The target is a bacterial GatB/YqeY domain-containing protein.

Target sequence: MLSKLKSDLKNFILTKNKVASNVVRSILSTITNDGLKDSATEDDIVSIVKKEIKKRKEAIKLYEGNNREDLSKIEQAELFILQSYIPEQMTEEELKVEMIKIKDELLKVNKLNIGELIKATIKKFSSSADNSMISKIAKDLVNL

Starting nanobody, numbered sequentially along the chain: EVQLVESGGGLVQAGGSLRLSCVASGIISSDNIMAWYRQPPGNERDWVATIFNGFAKYADSVKGRFTVSRDNAKNTLYLQMNSLEPEDTATYYCWDQNNNIWGQGTLVTVSS

Structure prediction before any mutation:
């Protein structure tokens, strides 16, 4: 993902896409400020992008609450570009279906418990699912 | 000067399909954020779909029924509309968000 961000930044500068280049610069700047540089993993970058998404959502809410649709539109464009860099997020229903499959696999090898189900689910889906939702569903599927 | 022209609207029965086209008359960067909006009679424009470099998102009311796509070689944005409902009746507009350019609209009427 890091090489994709650097390549995309080059292309957005060439096409003069300032909104997209600013977004990618923000991600790359955060990687550097966190001291990761070339050691950033895909999970590190996904976490950074998710934080940047939250900032844009909060800014949109503030600007729309103050009738600043002009500023809200800028944040909405940046939000959309940020969302293009992470996997589409699973619904609770989709995640539950996949977690049932993992539960059944763990049962077959006599390793099922809430911790193992959460661990296996995070290993497979951490980039496309919220950890709090994984924990919730795991509790529902095990001992309930 | 860049202009966006929508086409493909018309009258269709509920459950039917239509494909809208939006052709740009000038150079638009392939990485612009492009969108479809619709304006039901007597209402405000509502967001339908947005696309950026093959990444697309949809309003909840159209998810699974509508598909946005772009052909950069033809400088054309598409909206494939399936399983149409009377509530989809509206004038449909395309939008180049980077340049803030709107098309003139194409009317879609879905009869029950």
């Amino acid at each position: 993902m890091l090489s994709k961000l650097k390549s995309d930044l080059k292309n957005f500068i060439l096409t003069k896409n300032k909104v997209a280049s600013n977004v990618v610069r923000s991600i790359l700047s955060t990687i550097t400020n966190d001291g990761l540089k070339d050691s950033a993993t895909e999970d590190d970058i996904v976490s950074i992008v998710k934080k940047e998404i939250k900032k844009r959502k909060e800014a949109i809410k503030l600007y729309e609450g103050n009738n600043r649709e002009d500023l809200s539109k800028i944040e909405q464009a940046e939000l959309f570009i940020l969302q293009s860099y992470i996997p589409e997020q699973m619904t609770e229903e989709e995640l539950k279906v996949e977690m049932i499959k993992i539960k059944d696999e763990l049962l077959k090898v006599n390793k099922l418990n809430i911790g193992e189900l959460i661990k296996a689910t995070i290993k497979k889906f951490s980039s496309s699912a919220d950890n709090s939702m994984i924990s919730k569903i795991a509790k529902d599927l095990v001992n309930l | 000067e860049v202009q966006l022209v929508e086409s493909g609207g018309g009258l269709v029965q509920a459950g039917g399909s239509l494909r809208l086209s939006c052709v740009a008359s000038g150079i638009i960067s392939s990485d612009n954020i492009m969108a479809w909006y619709r304006q039901p009679p007597g209402n405000e424009r509502d967001w339908v779909a947005t696309i950026f470099n093959g990444f697309a998102k949809y309003a909840d009311s159209v998810k699974g029924r509508f598909t946005v796509s772009r052909d950069n070689a033809k400088n054309t944005l598409y909206l494939q509309m399936n399983s149409l409902e009377p509530e989809d009746t509206a004038t449909y507009y395309c939008w180049d968000q980077n340049n803030n350019i709107w098309g003139q609209g194409t009317l879609v009427t879905v009869s029950s």

All structures and binding changes here are a computational model's predictions, not experimental observations.

## Variant 1: F55R

What's the binding verdict on F55R? Prediction: unfavorable, with much weaker binding.

The binder's Phe55, in CDR2, rests against the target's helical Phe80, Gln83 and Ser84. With arginine, the model finds no reliable pose. A flexible, charged chain probably substitutes poorly for a flat ring here. The starting design remains the incumbent, the best so far.

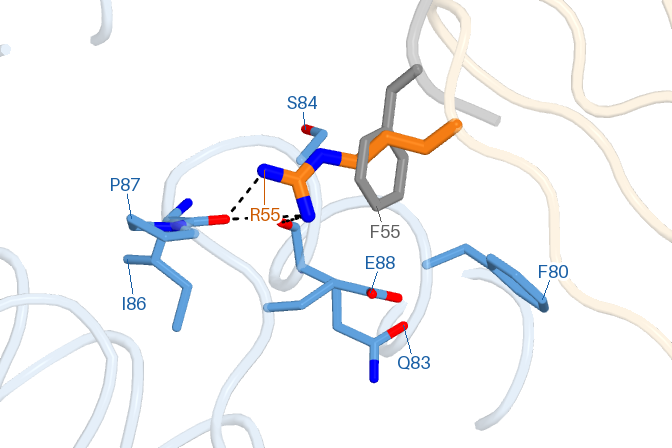
F55R beside target Phe80, Gln83 and Ser84, with the old side chain gray, the new one orange and target residues blue. These views use one predicted model apiece and draw its polar contacts as dashes; the text follows the consensus of the predictions, so the two can differ.

## Variant 2: I33W, F52L, Q97D

Do I33W, F52L and Q97D improve on the incumbent? Prediction: no, a large step backward.

The binder's Ile33, in CDR1, meets target Ala77 and Ile81, while its Phe52, in CDR2, lies against Phe12, Phe80, Ile81 and Ser84. Reshaping both and adding charge at 97 may spoil this largely hydrophobic fit, but no dependable pose emerges to show how.

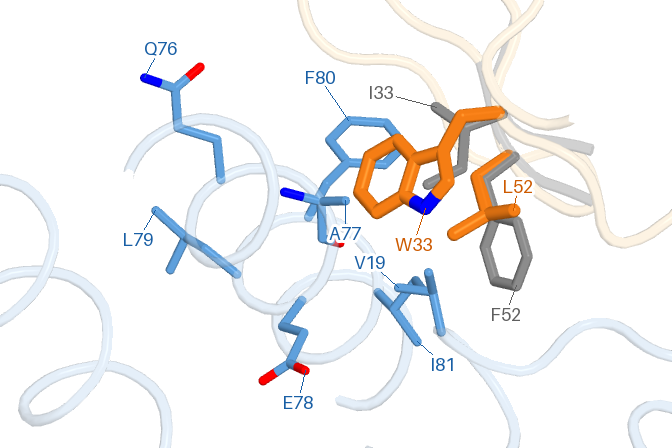
F52L and I33W overlaid on the earlier design's pose, near target Ala77, Phe80 and Ile81.

## Variant 3: D31I

With D31I, would the binder hold the target more firmly? Prediction: no, less firmly.

The binder's Asp31, in CDR1, touches target Phe12 and hydrogen-bonds to Thr15 and the loop residue Asn17. Isoleucine's side chain cannot make such bonds, which may be why its placement is uncertain.

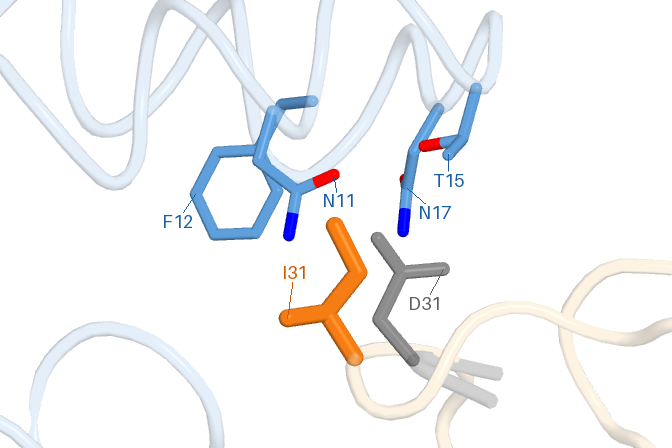
D31I with target Phe12, Thr15 and Asn17.

## Variant 4: Q97F

How does Q97F affect binding? Prediction: favorably, with stronger binding.

The binder's Gln97, in CDR3, only grazes target Lys73 and Ala77. Phenylalanine settles against Val19 and Ala77, plausibly covering a nonpolar patch that glutamine leaves underused. This variant becomes the incumbent.

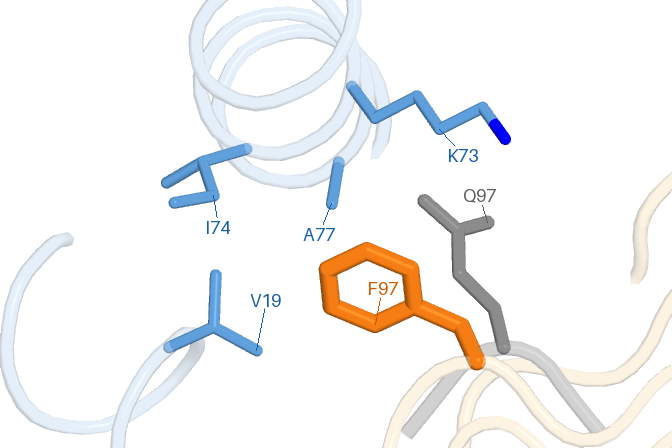
Q97F with target Val19, Lys73, Ile74 and Ala77.

## Variant 5: D31Y

Is D31Y an improvement over the incumbent? Prediction: no, a step backward.

The binder's Tyr31 gains a hydrogen bond to target Asn11 and keeps the backbone bond to Asn17. It gives up aspartate's side-chain bonds to Thr15 and Asn17, apparently a poor trade.

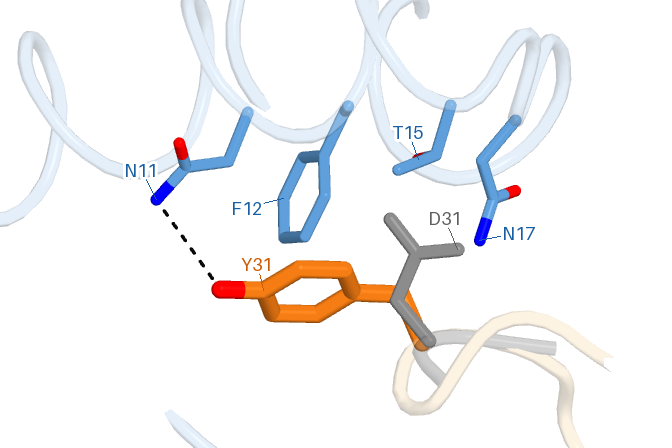
D31Y with target Asn11, Phe12, Thr15 and Asn17.

## Variant 6: S29F, K57L, F97L

Would S29F, K57L and F97L tighten the binder's grip? Prediction: no, they loosen it greatly.

In the incumbent, Ser29 skims target Thr15, Lys57 leans on Phe80, and Phe97 covers Val19 and Ala77. All the replacements are hydrophobic, yet no credible pose results, so greasiness alone seems insufficient.

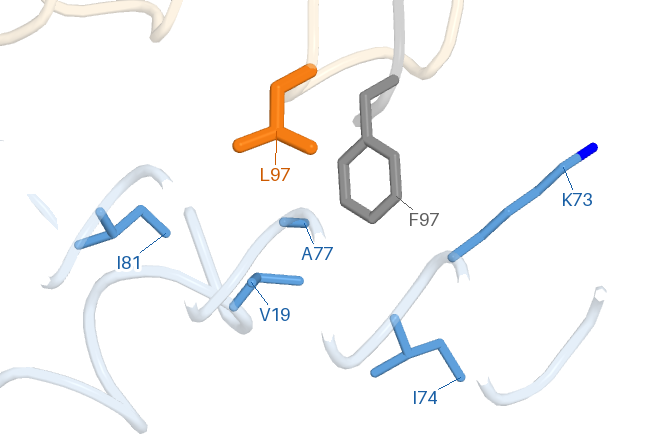
F97L with target Val19, Ile74 and Ala77.

## Variant 7: D31S, I51V, F52W

What's the verdict on D31S, I51V and F52W? Prediction: unfavorable, with far weaker binding.

Serine shortens the binder's reach toward target Thr15 and Asn17, and tryptophan may crowd the space between Phe12 and Phe80. Binder Ile51 has little contact to lose. With no settled pose, these remain guesses.

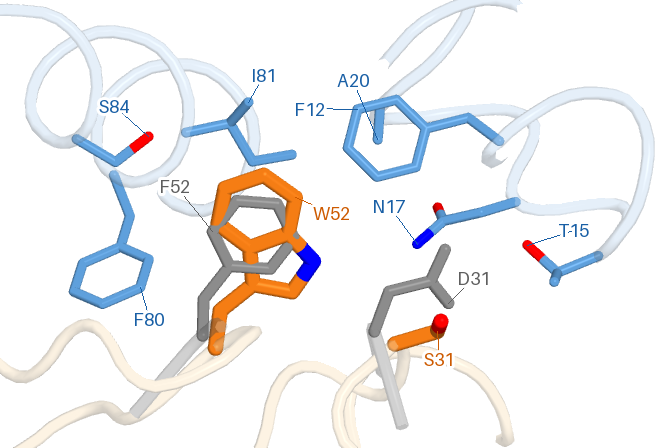
F52W and D31S with target Phe12, Thr15, Asn17 and Phe80.

## Variant 8: N32Y, F52I, N98K

Does combining N32Y, F52I and N98K beat the incumbent? Prediction: no, it falls far behind.

The binder's Asn32 brushes target Asn17, and its Asn98 hydrogen-bonds to that same residue. Longer side chains might disturb this arrangement, while isoleucine removes the ring at 52. The model cannot place the variant confidently, and the effects are inseparable.

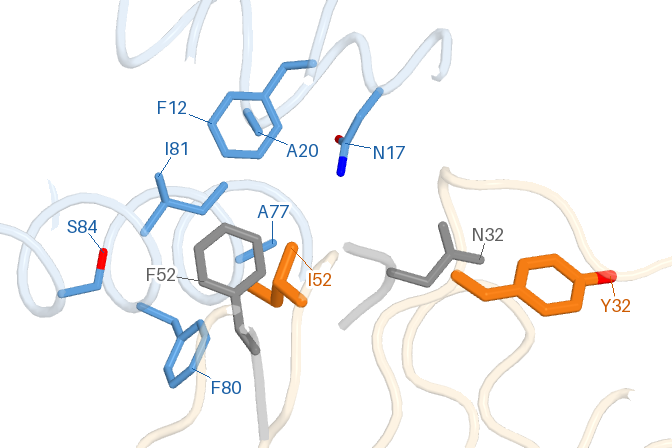
F52I and N32Y with target Phe12, Asn17, Phe80 and Ile81.

## Variant 9: D31E, I33L, F52V

Would the binder hold on more firmly with D31E, I33L and F52V? Prediction: no, much less firmly.

Glutamate lengthens the binder's link to target Thr15 and Asn17, leucine shifts the branching beside Ala77 and Ile81, and valine may leave a gap where binder Phe52 sits. No trustworthy pose shows which matters.

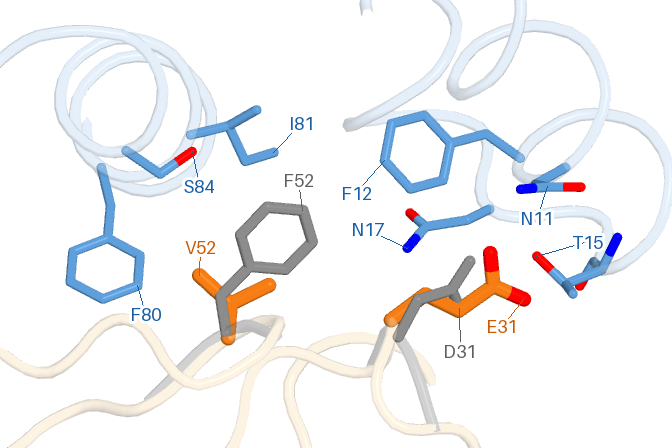
D31E and F52V overlaid on the earlier design's pose, near target Phe12, Thr15, Asn17 and Phe80.

## Variant 10: N53R, A56T, F97R

How do N53R, A56T and F97R affect binding? Prediction: unfavorably, with weaker binding.

The binder's Arg53 forms a salt bridge with target Asp8 but approaches the like-charged Lys4. Its Thr56, like alanine, scarcely reaches target Phe80. Binder Arg97 bonds to the backbone of target Lys73 but leaves Val19, and binder Asp31 loses its side-chain bonds to Thr15 and Asn17. The gains apparently cannot repay the losses.

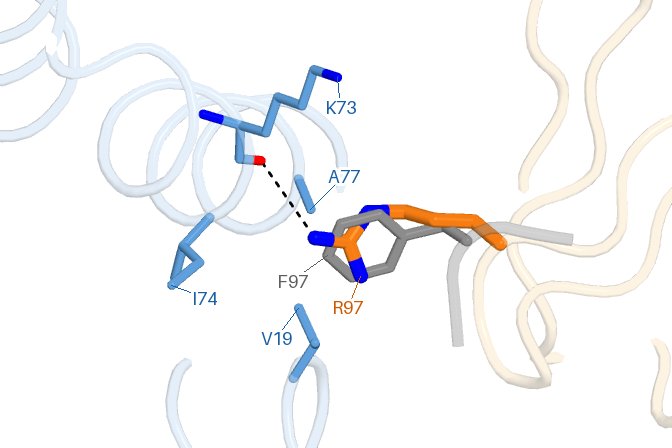
F97R with target Val19, Lys73 and Ala77.

## Variant 11: F55Y

Is F55Y an improvement over the incumbent? Prediction: no, it's on par.

The binder's Tyr55 lies against target Phe80, Gln83 and Ser84, just as phenylalanine does. Given arginine's result, the ring seems to be what counts, with the hydroxyl adding little. The incumbent keeps Phe55.

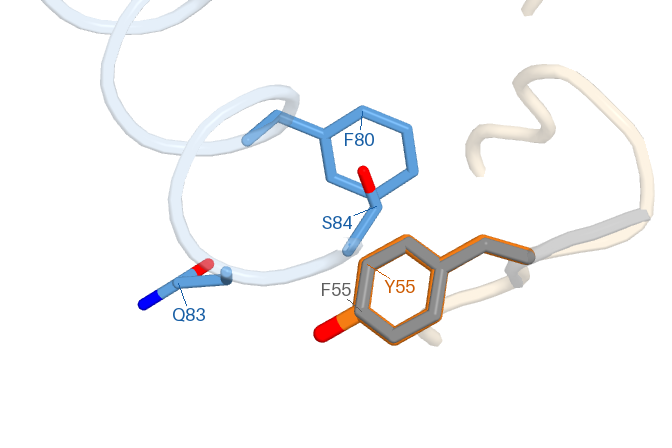
F55Y with target Phe80, Gln83 and Ser84.

## Variant 12: I33E, T50N, F55I

Would I33E, T50N and F55I give a firmer hold? Prediction: no, a far looser one.

Glutamate brings charge to the binder position facing target Ala77 and Ile81, while the other replacements alter the surface against Phe80. Burying an unpaired charge is usually costly, but no convincing pose supports singling it out.

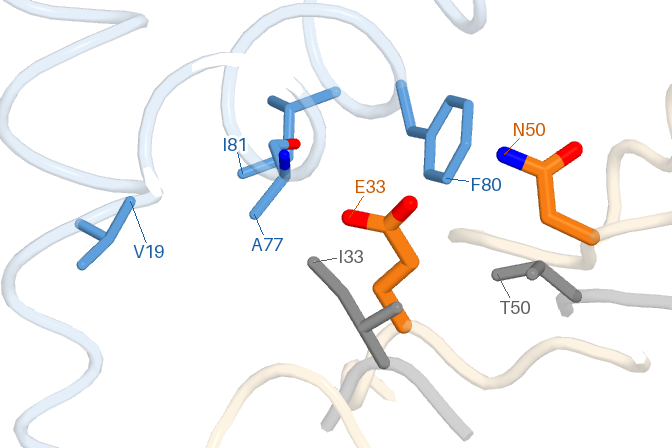
I33E and T50N with target Ala77, Phe80 and Ile81.

## Variant 13: D31N

What's the binding verdict on D31N? Prediction: indifferent, with no real change.

The binder's Asn31 keeps the hydrogen bond to target Thr15 and the backbone bond to Asn17, though its side-chain bond to Asn17 goes. Compact size and bonding to Thr15 seem to matter more than charge. Asp31 stays.

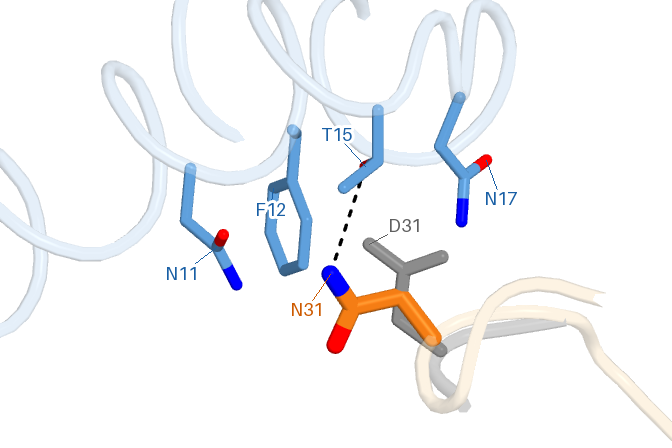
D31N with target Phe12, Thr15 and Asn17.

## Variant 14: F97L

Does F97L alone improve on the incumbent? Prediction: no, it's a step backward.

The binder's Leu97 still touches target Ala77 but misses Val19, suggesting that the ring's reach matters. The drop is smaller than in variant 6, so S29F, K57L or both probably contribute there.

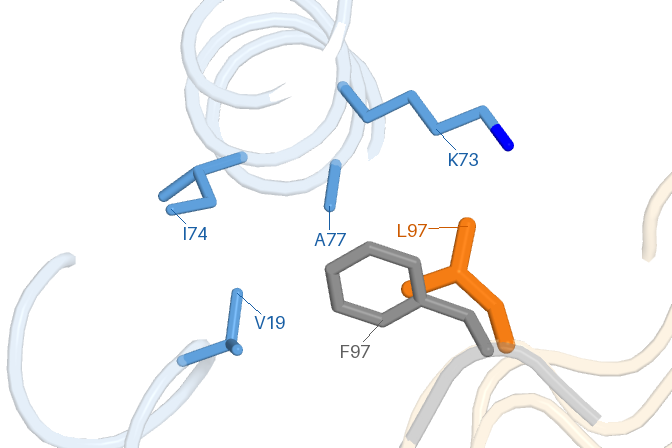
F97L with target Val19, Lys73, Ile74 and Ala77.

## Variant 15: F52W, F55Y, F97G

With F52W, F55Y and F97G, would the binder grip more firmly? Prediction: no, far less firmly.

Glycine strips away the binder's cover for target Val19 and Ala77, and tryptophan enlarges the ring facing Phe12 and Phe80. The pose is unresolved. Since F55Y is neutral alone, suspicion falls on the other replacements.

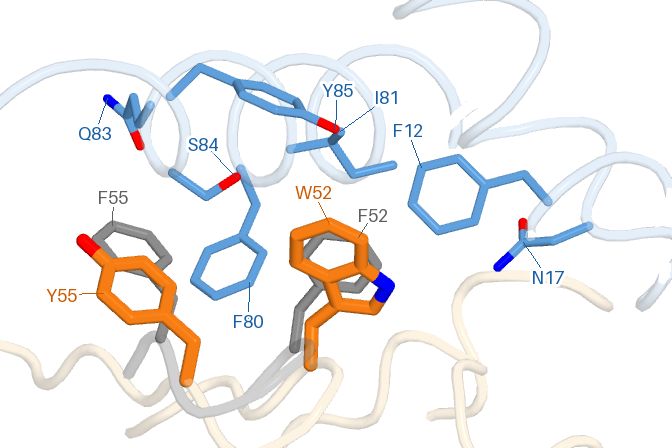
F52W and F55Y with target Phe12, Phe80, Gln83 and Ser84.

## Variant 16: I33L, K57Y, N100D

How do I33L, K57Y and N100D affect binding? Prediction: favorably, with stronger binding.

The binder's Leu33 adds target Phe80 to its contacts with Ala77 and Ile81. Its Tyr57 rests against target Phe80 and Gln83 and hydrogen-bonds to the backbone of Phe80 and Ser84, where lysine merely leans on Phe80. Binder position 100 makes no lasting contact either way.

Elsewhere, binder Trp47 picks up target Phe80, and binder Tyr37 and Trp95 reach Lys73. Binder Phe52 and Phe55 let go of Phe80, and Phe55 also leaves Gln83. This repacking plausibly explains the gain, though no single replacement can be credited. All three are kept.

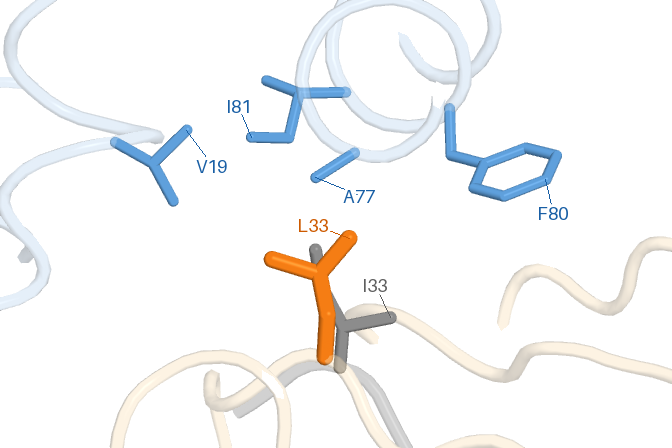
I33L with target Ala77, Phe80 and Ile81.

## What the target wants

Variant 16 is the best overall, carrying Q97F, I33L, K57Y and N100D. It is predicted to bind far better than the starting design, with moderate confidence in the modelled interface.

Final sequence: EVQLVESGGGLVQAGGSLRLSCVASGIISSDNLMAWYRQPPGNERDWVATIFNGFAYYADSVKGRFTVSRDNAKNTLYLQMNSLEPEDTATYYCWDFNNDIWGQGTLVTVSS

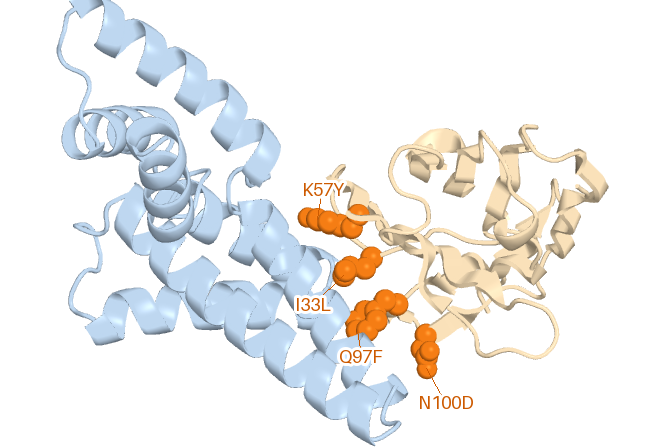
The final complex, with the target pale blue, the binder pale orange and side chains that differ from the start as orange spheres.

The predictions favor hydrophobic and aromatic cover for the target's helices: binder Phe97 over Val19, Ile74 and Ala77, and binder Leu33 against Ala77, Phe80 and Ile81. They favor a ring at binder position 55 and, as part of a combination, Tyr57 bonding to the target's backbone. Binder Phe52 looks worth keeping, since every variant replacing it fares much worse, although it is never changed alone.

At target Thr15 and Asn17, they favor compact polar partners: aspartate or asparagine at binder position 31, with Asn98 alongside. They count against isoleucine or tyrosine at 31, arginine at 55, and losing the ring at 97.